Side-chain edits to a minibinder against a Faecalibacterium Fic family protein

The starting design is a 92-residue minibinder that lays several strands and their adjoining loops against a Fic family protein from Faecalibacterium. All structures and binding effects described here are computed, and nothing has been measured.

Starting binder: QYYFDYKNKKFVSDEPIKFDPNADYLVEAELLYSEKEKKYYLSEINFFDKKTKKHVDGYKYIKNEDGYEEIITAYFIYDAKTKKFTYQGIEQ

Target: MEPAEPSCDGAQTDLLSYCTVPRIRQEIAAFLGIKTASYAIRQYVLPLVETSKLKMTIPDRPGSPRQTYYKARVFGQSKITACQSYWTGRLFA

The two are predicted to dock like this:
């Protein structure tokens, strides 16, 4: 086993990536291997919605049968801003 | 098929709900409302250990939710001594 193996929160990272396209709760439950969508949403999705990492397509009806969940975009960021973050100490030349 | 008698706050089914009857649970029953049939159907049920609140098991009865108008959660406490579900309330 190579000790340089990347360390990550695999379950959360995989779920966020899976939700780059809006997903219904049944799809999310199946992705997580959980028998009930209600438990899958409560346990794994709602904490991510609460911390704004996922968003709902129908936020005013959280329990809608048509609800889907999708990955929140990087807020207010552009490619230029990302480059500036990489070079914060060098941007003042 | 399982459905929820909203008037009497009880489940109606040809078969008993499958679970280990020898423990106390907090129970969350997810219901789907059909406007066409004017009925609430049991779609999912989840059992939580009453003391620890940890999820014990869950069961899904309805796979396709697109034909329903509303999702509602009914809450119960299951008492292993009496073998009864006691309705606690409904949400959404």
């Amino acid at each position: 086993m190579e000790p340089a193996e990347p360390s990550c929160d695999g379950a959360q990272t995989d779920l966020l990536s899976y939700c780059t396209v809006p997903r219904i709760r049944q799809e999310i439950a199946a992705f997580l291997g959980i028998k009930t969508a209600s438990y899958a949403i409560r346990q794994y999705v709602l904490p991510l919605v609460e911390t704004s990492k996922l968003k709902m397509t129908i936020p005013d009806r959280p329990g809608s049968p048509r609800q889907t969940y999708y990955k929140a975009r990087v807020f207010g960021q552009s490619k230029i801003t990302a480059c500036q973050s990489y070079w914060t100490g060098r941007l003042f030349a | 098929q399982y459905y929820f008698d909203y008037k009497n706050k009880k489940f109606v089914s040809d078969e008993p709900i499958k679970f280990d009857p020898n423990a106390d649970y907090l129970v969350e029953a997810e219901l789907l409302y059909s406007e066409k049939e004017k009925k609430y159907y049991l779609s999912e049920i989840n059992f939580f250990d009453k003391k620890t609140k940890k999820h014990v098991d869950g069961y899904k009865y309805i796979k396709n939710e697109d034909g329903y108008e509303e999702i509602i959660t009914a809450y119960f406490i299951y008492d292993a001594k009496t073998k009864k579900f006691t309705y606690q309330g409904i949400e959404q």

At the centre, binder Glu44 and Asn46 hydrogen bond to the target's Thr36 to Ser38 stretch, where a loop runs into a helix. Binder Phe48 and His55 lie against target Tyr39, and Ile71 against target Pro65. Around them, binder acids pair with target bases: Glu28 with Arg42, Glu30 and Glu65 with Arg25, and Asp57 with Lys35. Each trial edits the best binder so far, called the reference, and is compared with it.

1. Glu69 to Asp shortens a strand residue that grazes target Arg61 and Pro65, and Gln92 to Ile changes a terminus with no lasting target contact. Once these edits are made, the predicted interaction stays about as it is in the reference. Asp69 grazes the same residues and Ile92 finds no partner, which probably explains the indifference. Neither edit is kept.

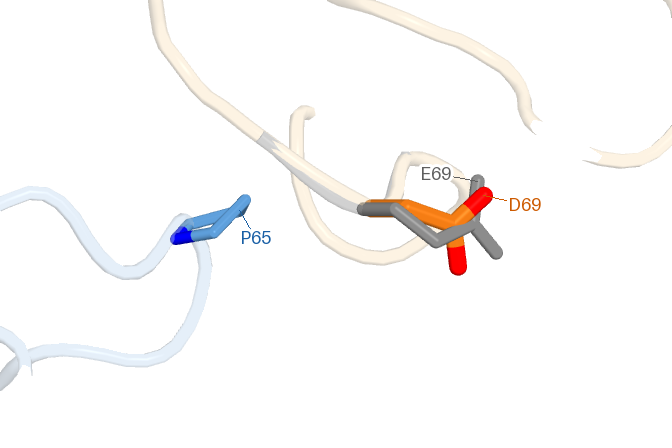
Glu69 to Asp near target Pro65, with the old binder laid onto the new pose, the old side chain gray, the new one orange and the target blue. In every panel, a dashed line is a polar contact in that particular model; a bond that most other predictions lack is treated as absent in the text.

2. Tyr68 to Lys changes a loop residue whose backbone hydrogen bonds to target Arg66, and Glu69 to Gln neutralizes the acid near target Arg61. This variant probably binds far less strongly, according to the prediction, and is dropped. It has no reliable pose, but added positive charge plausibly suits this arginine-rich patch poorly.

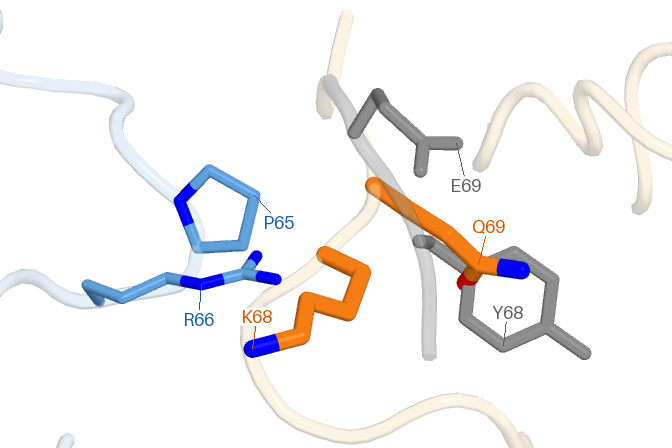
Tyr68 to Lys and Glu69 to Gln, overlaid on the earlier pose beside target Pro65 and Arg66.

3. Glu44 to Ile replaces the acid that bonds to target Ser38 and the backbone of Ala37 and Ser38, while Ile71 to Asp changes the partner of target Pro65. Introducing both sharply lowers predicted affinity, so the reference stands. No clear binding mode emerges. Either edit could be responsible, since an isoleucine side chain cannot hydrogen bond and aspartate makes a poor cover for proline.

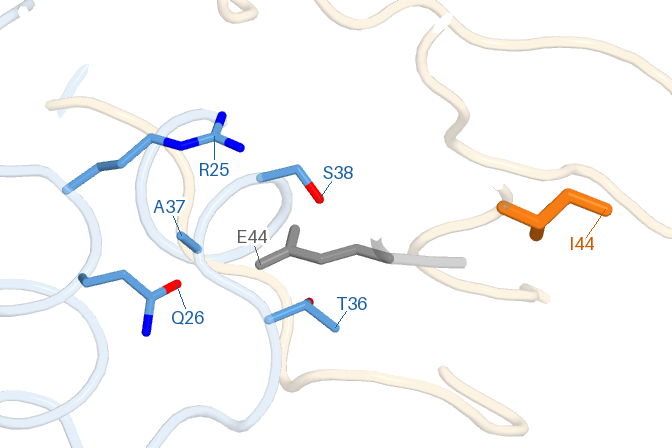
Glu44 to Ile, overlaid on the earlier pose near target Thr36, Ala37 and Ser38.

4. Glu30 to Trp replaces a salt-bridge partner of target Arg25, and Asn46 to His replaces the amide bonded to target Thr36 and Ser38. Seemingly, the variant's modelled affinity is far below that of the reference, and it is set aside. Its placement is uncertain, though either ring might crowd the polar centre of the interface.

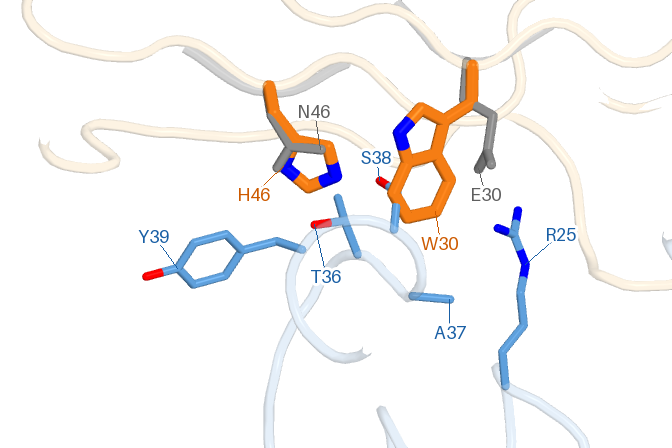
Asn46 to His and Glu30 to Trp, overlaid on the earlier pose near target Arg25, Thr36 and Ser38.

5. His55 to Met changes a ring resting on target Tyr39, and Gly58 to Gln adds a side chain where the binder skims target Lys35 and Thr36. The computed interaction suffers badly, and neither edit is kept. Without a dependable pose, lost ring packing and crowding at binder position 58 are both only possibilities.

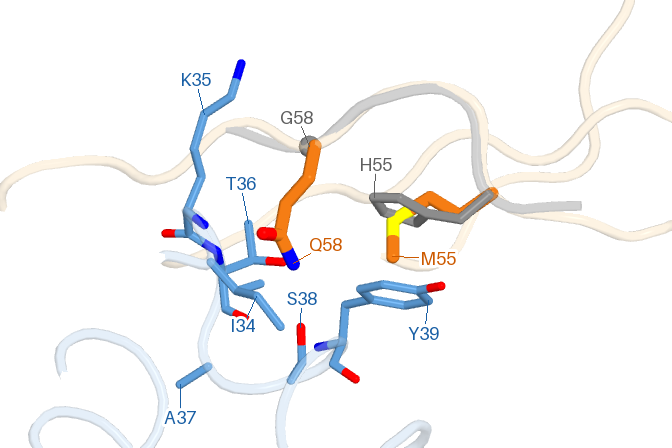
His55 to Met and Gly58 to Gln, overlaid on the earlier pose along target Ile34 to Tyr39.

6. Asn46 to Ser and Ile71 to Val trim the side chains meeting target Thr36 and Ser38, and target Pro65, respectively. If both are introduced, the predicted verdict is severe impairment, and the reference stays. The binder cannot be placed with confidence. Although the chemistry is conserved, one or both shorter side chains may fail to reach the target.

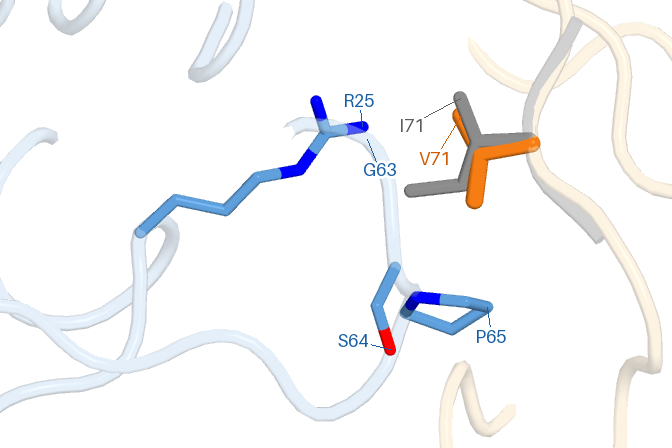
Ile71 to Val, overlaid on the earlier pose near target Arg25, Gly63, Ser64 and Pro65.

7. Glu30 to Tyr removes the acid paired with target Arg25, and Glu70 to Gln neutralizes one that brushes target Pro65. Once they are made, the modelled interaction is badly undermined, and the pair is discarded. The pose is too uncertain to explain this, although losing two negative charges opposite a basic surface could contribute.

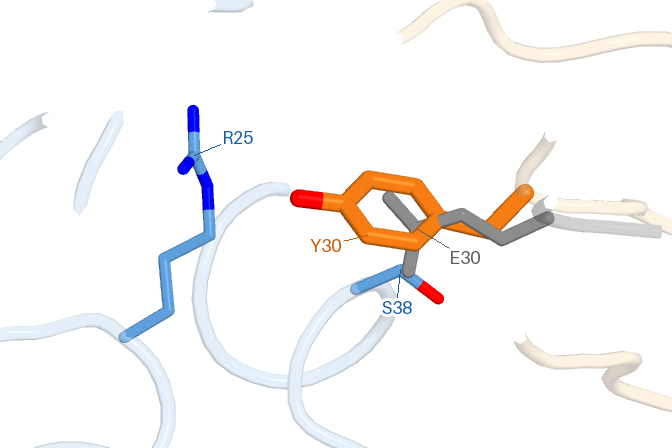
Glu30 to Tyr with target Arg25 and Ser38.

8. Glu30 to Ile again changes the partner of target Arg25, and Glu44 to Arg reverses the charge facing target Ala37 and Ser38. The variant is expected to bind much less strongly and is dropped. No trustworthy pose results. Backbone NH groups at the start of a helix favor acceptors, so arginine is a likely mismatch, but its effect is not isolated.

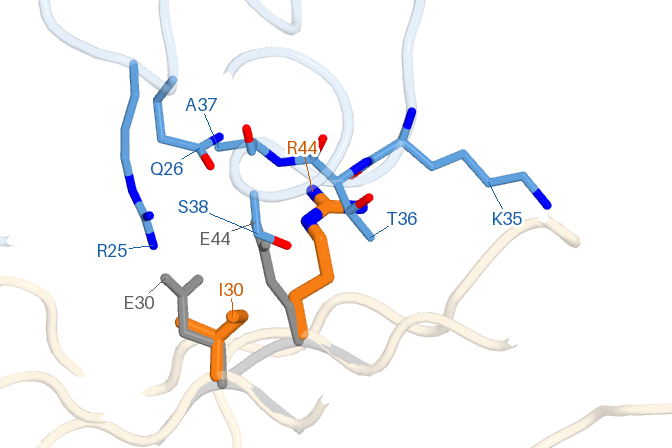
Glu44 to Arg and Glu30 to Ile, overlaid on the earlier pose near target Arg25, Ala37 and Ser38.

9. Phe48 to Trp enlarges a ring lying on target Tyr39, and Gly58 to Tyr puts another where there is only a glancing contact with target Lys35 and Thr36. Introducing them greatly lowers computed affinity, leaving the reference unchanged. The complex has no well-defined arrangement, perhaps because one or both sites lack room.

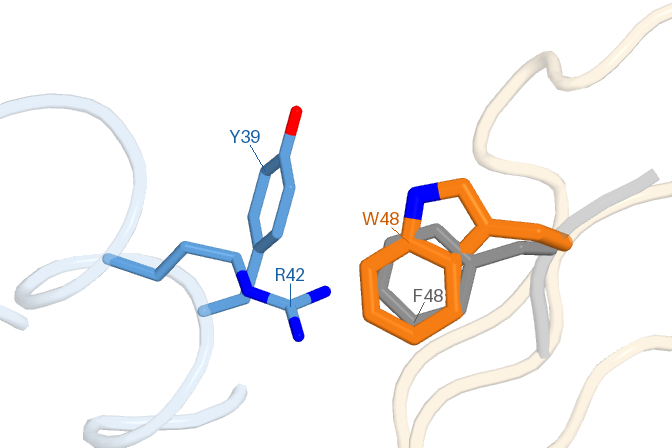
Phe48 to Trp, overlaid on the earlier pose beside target Tyr39 and Arg42.

10. Asn46 to Gln lengthens the amide bonded to target Thr36 and Ser38, and Tyr68 to Gln changes the residue whose backbone meets target Arg66. Predicted affinity appears far lower than in the reference, and the edits are dropped. New contacts cannot be read reliably. Three replacements of Asn46 have now fared badly, hinting at a need for its exact geometry, though each came with another edit.

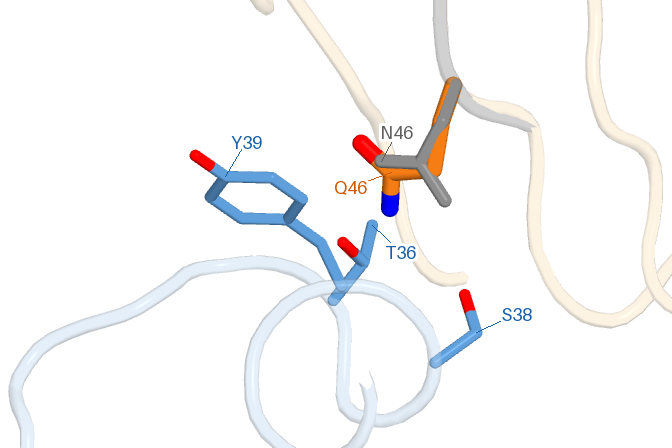
Asn46 to Gln, overlaid on the earlier pose near target Thr36, Ser38 and Tyr39.

11. Glu28 to Gln neutralizes the salt-bridge partner of target Arg42, and Tyr75 to Phe takes the hydroxyl off a residue with no persistent target contact. The predicted interaction benefits, and this variant becomes the reference. Target Arg42 now hydrogen bonds to binder Gln28 and Thr73, pairs with Glu91 and lightly touches Phe75, while binder Glu30 loses its bridge to target Arg25. The gain may come from enclosing Arg42 more fully, but neither edit can be credited alone.

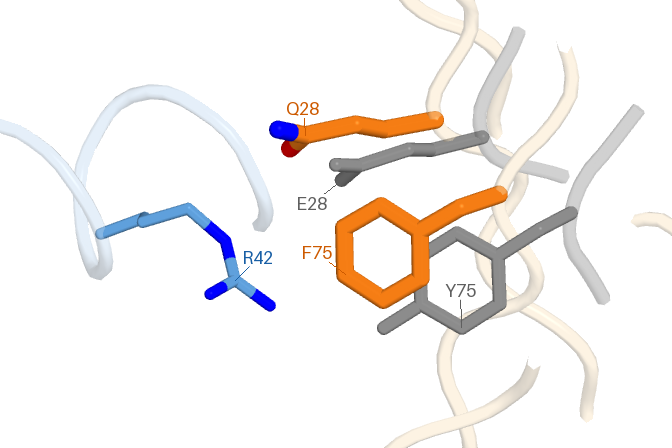
Glu28 to Gln and Tyr75 to Phe with target Arg42.

12. Gln28 to Met replaces the amide bonded to target Arg42, and Glu69 to Asp shortens a residue whose backbone now bonds to target Arg61. If these are introduced, the computed verdict is a large impairment, so neither is kept. Met28 lies against target Ser38, Tyr39 and Arg42, and Asp69 merely brushes target Pro65. Binder Glu44 and Asn46 lose hydrogen bonds to target Ser38, though Glu30 gains one, and Asp57 loses target Lys35. Methionine may be disturbing the polar network, since Asp69 was tolerated earlier, albeit in another background.

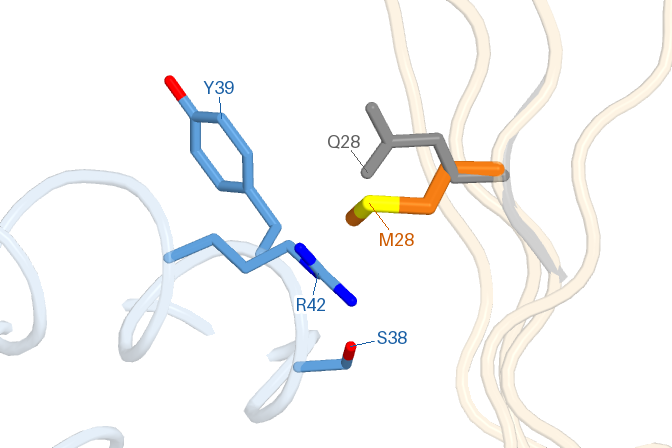
Gln28 to Met with target Ser38, Tyr39 and Arg42.

13. Gln28 to Met, again facing target Arg42, comes with Glu70 to Trp, at a position skimming target Gly63 and Pro65. Once both are made, the predicted interaction is greatly weakened, and the reference holds. There is no convincing pose. A second loss with Met28 adds to the suspicion against it, though the tryptophan could also hurt.

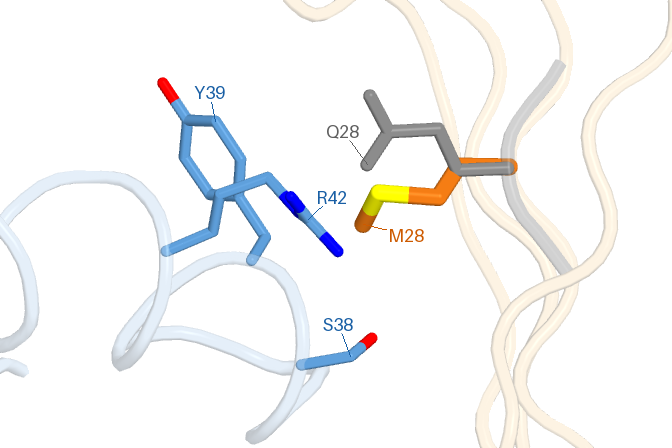
Gln28 to Met, overlaid on the earlier pose near target Ser38, Tyr39 and Arg42.

14. Glu44 to Asp shortens the acid bonded to target Ala37 and Ser38, and Glu65 to Tyr replaces a loop residue that pairs with target Arg25 and hydrogen bonds to Gln26. This variant is predicted to bind more strongly and becomes the reference. Asp44 keeps the hydrogen bonds, while Tyr65 rests on target Gln26 and Pro65 and bonds through its backbone to target Arg66. A less flexible acid, the added ring packing or both could account for the gain.

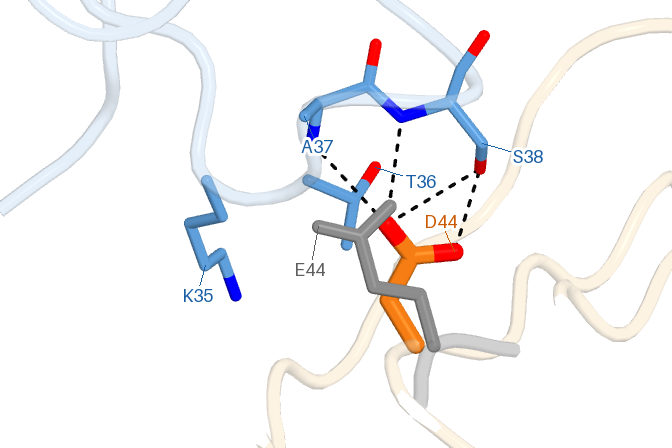
Glu44 to Asp with target Lys35, Thr36, Ala37 and Ser38.

15. Glu30 to Ala truncates a side chain now lying against target Ser38, and Tyr68 to Arg changes the residue whose backbone bonds to target Arg66. Introducing them lowers modelled affinity steeply, and they are discarded. The binder shifts, leaving Ala30 only grazing target Ser38 and Arg68 grazing target Pro65, while Ile71 loses its packing on that proline. Lost support at position 30 or repulsion from the target's arginines may drive the shift.

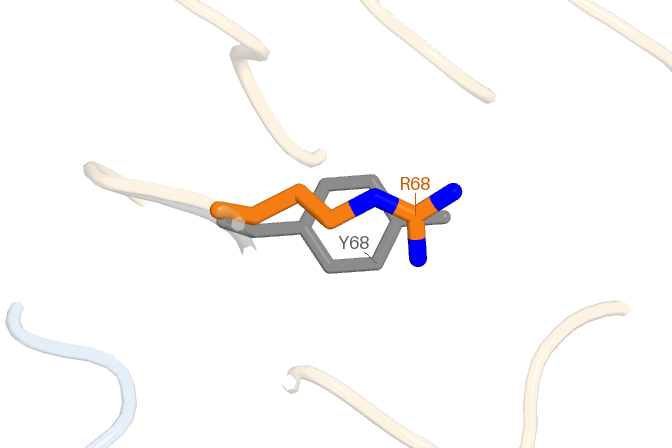
Tyr68 to Arg, with the old binder laid onto the new pose and no target residue close enough to draw.

16. Asp57 to Asn neutralizes the partner of target Lys35. Ile71 to Arg replaces a residue now nestled against target Arg25, Gly63 and Pro65, with a backbone-to-backbone bond to Gly63. Seemingly, computed affinity falls far below that of the reference, which is retained. No pose is well supported, but both edits add net positive charge opposite basic residues, a plausible cause.

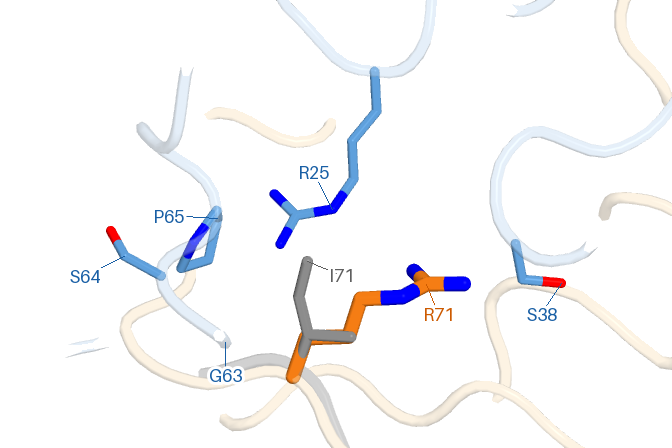
Ile71 to Arg, overlaid on the earlier pose near target Arg25, Gly63 and Pro65.

17. Lys60 to Glu reverses a charge that brushes target Lys35 and Thr36, and Tyr68 to Phe removes the hydroxyl from the residue bonded to target Arg66. The predicted interaction is essentially unaffected, so the reference stays. Phe68 keeps the backbone bond, suggesting that the hydroxyl is dispensable. Glu60 bonds to the backbone of target Ala37, and the backbone of binder Lys63 to target Gln26. The contacts do not explain why these additions bring no clear gain.

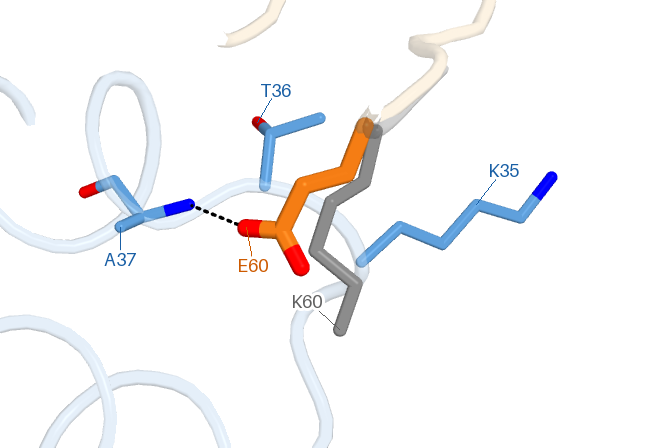
Lys60 to Glu with target Lys35, Thr36 and Ala37.

The best design overall comes from trial 14 and carries Glu28 to Gln, Glu44 to Asp, Glu65 to Tyr and Tyr75 to Phe. It is predicted to bind far better than the start, with a confidently modelled interface.

Final binder: QYYFDYKNKKFVSDEPIKFDPNADYLVQAELLYSEKEKKYYLSDINFFDKKTKKHVDGYKYIKNYDGYEEIITAFFIYDAKTKKFTYQGIEQ

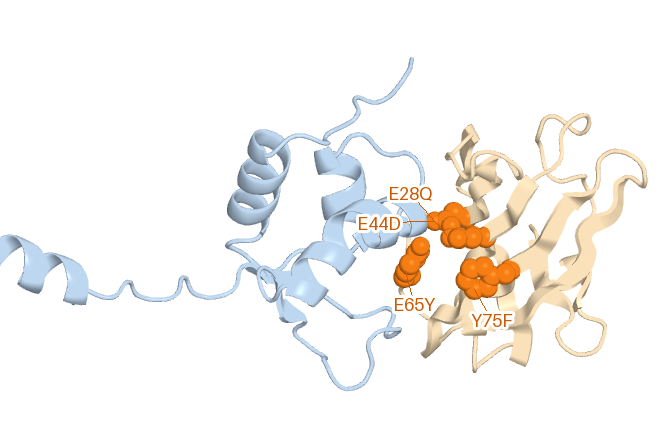
The final complex, with the target pale blue, the binder pale orange and side chains that differ from the start as orange spheres.

The predictions favor a binder that meets target Thr36 to Ser38 with an acid at position 44, aspartate in the best design, and asparagine at 46. Around that centre they favor the binder's Phe48 and His55 rings against target Tyr39, Ile71 and Tyr65 against target Pro65, and an aromatic residue at 68. Binder Asp57, Glu70 and Glu91 answer target Lys35, Arg61 and Arg42, respectively, and neutral polar residues at binder positions 28 and 73 appear to suit the surroundings of that last arginine.

Not every salt bridge is needed, since both improvements give up an acid, although every variant lacking Glu30 fares badly. The predictions disfavor added positive charge at the interface, methionine at 28, bulk at Gly58, and replacement of Asn46 or Ile71. Because all the edits come in pairs, these preferences for single positions remain inferences.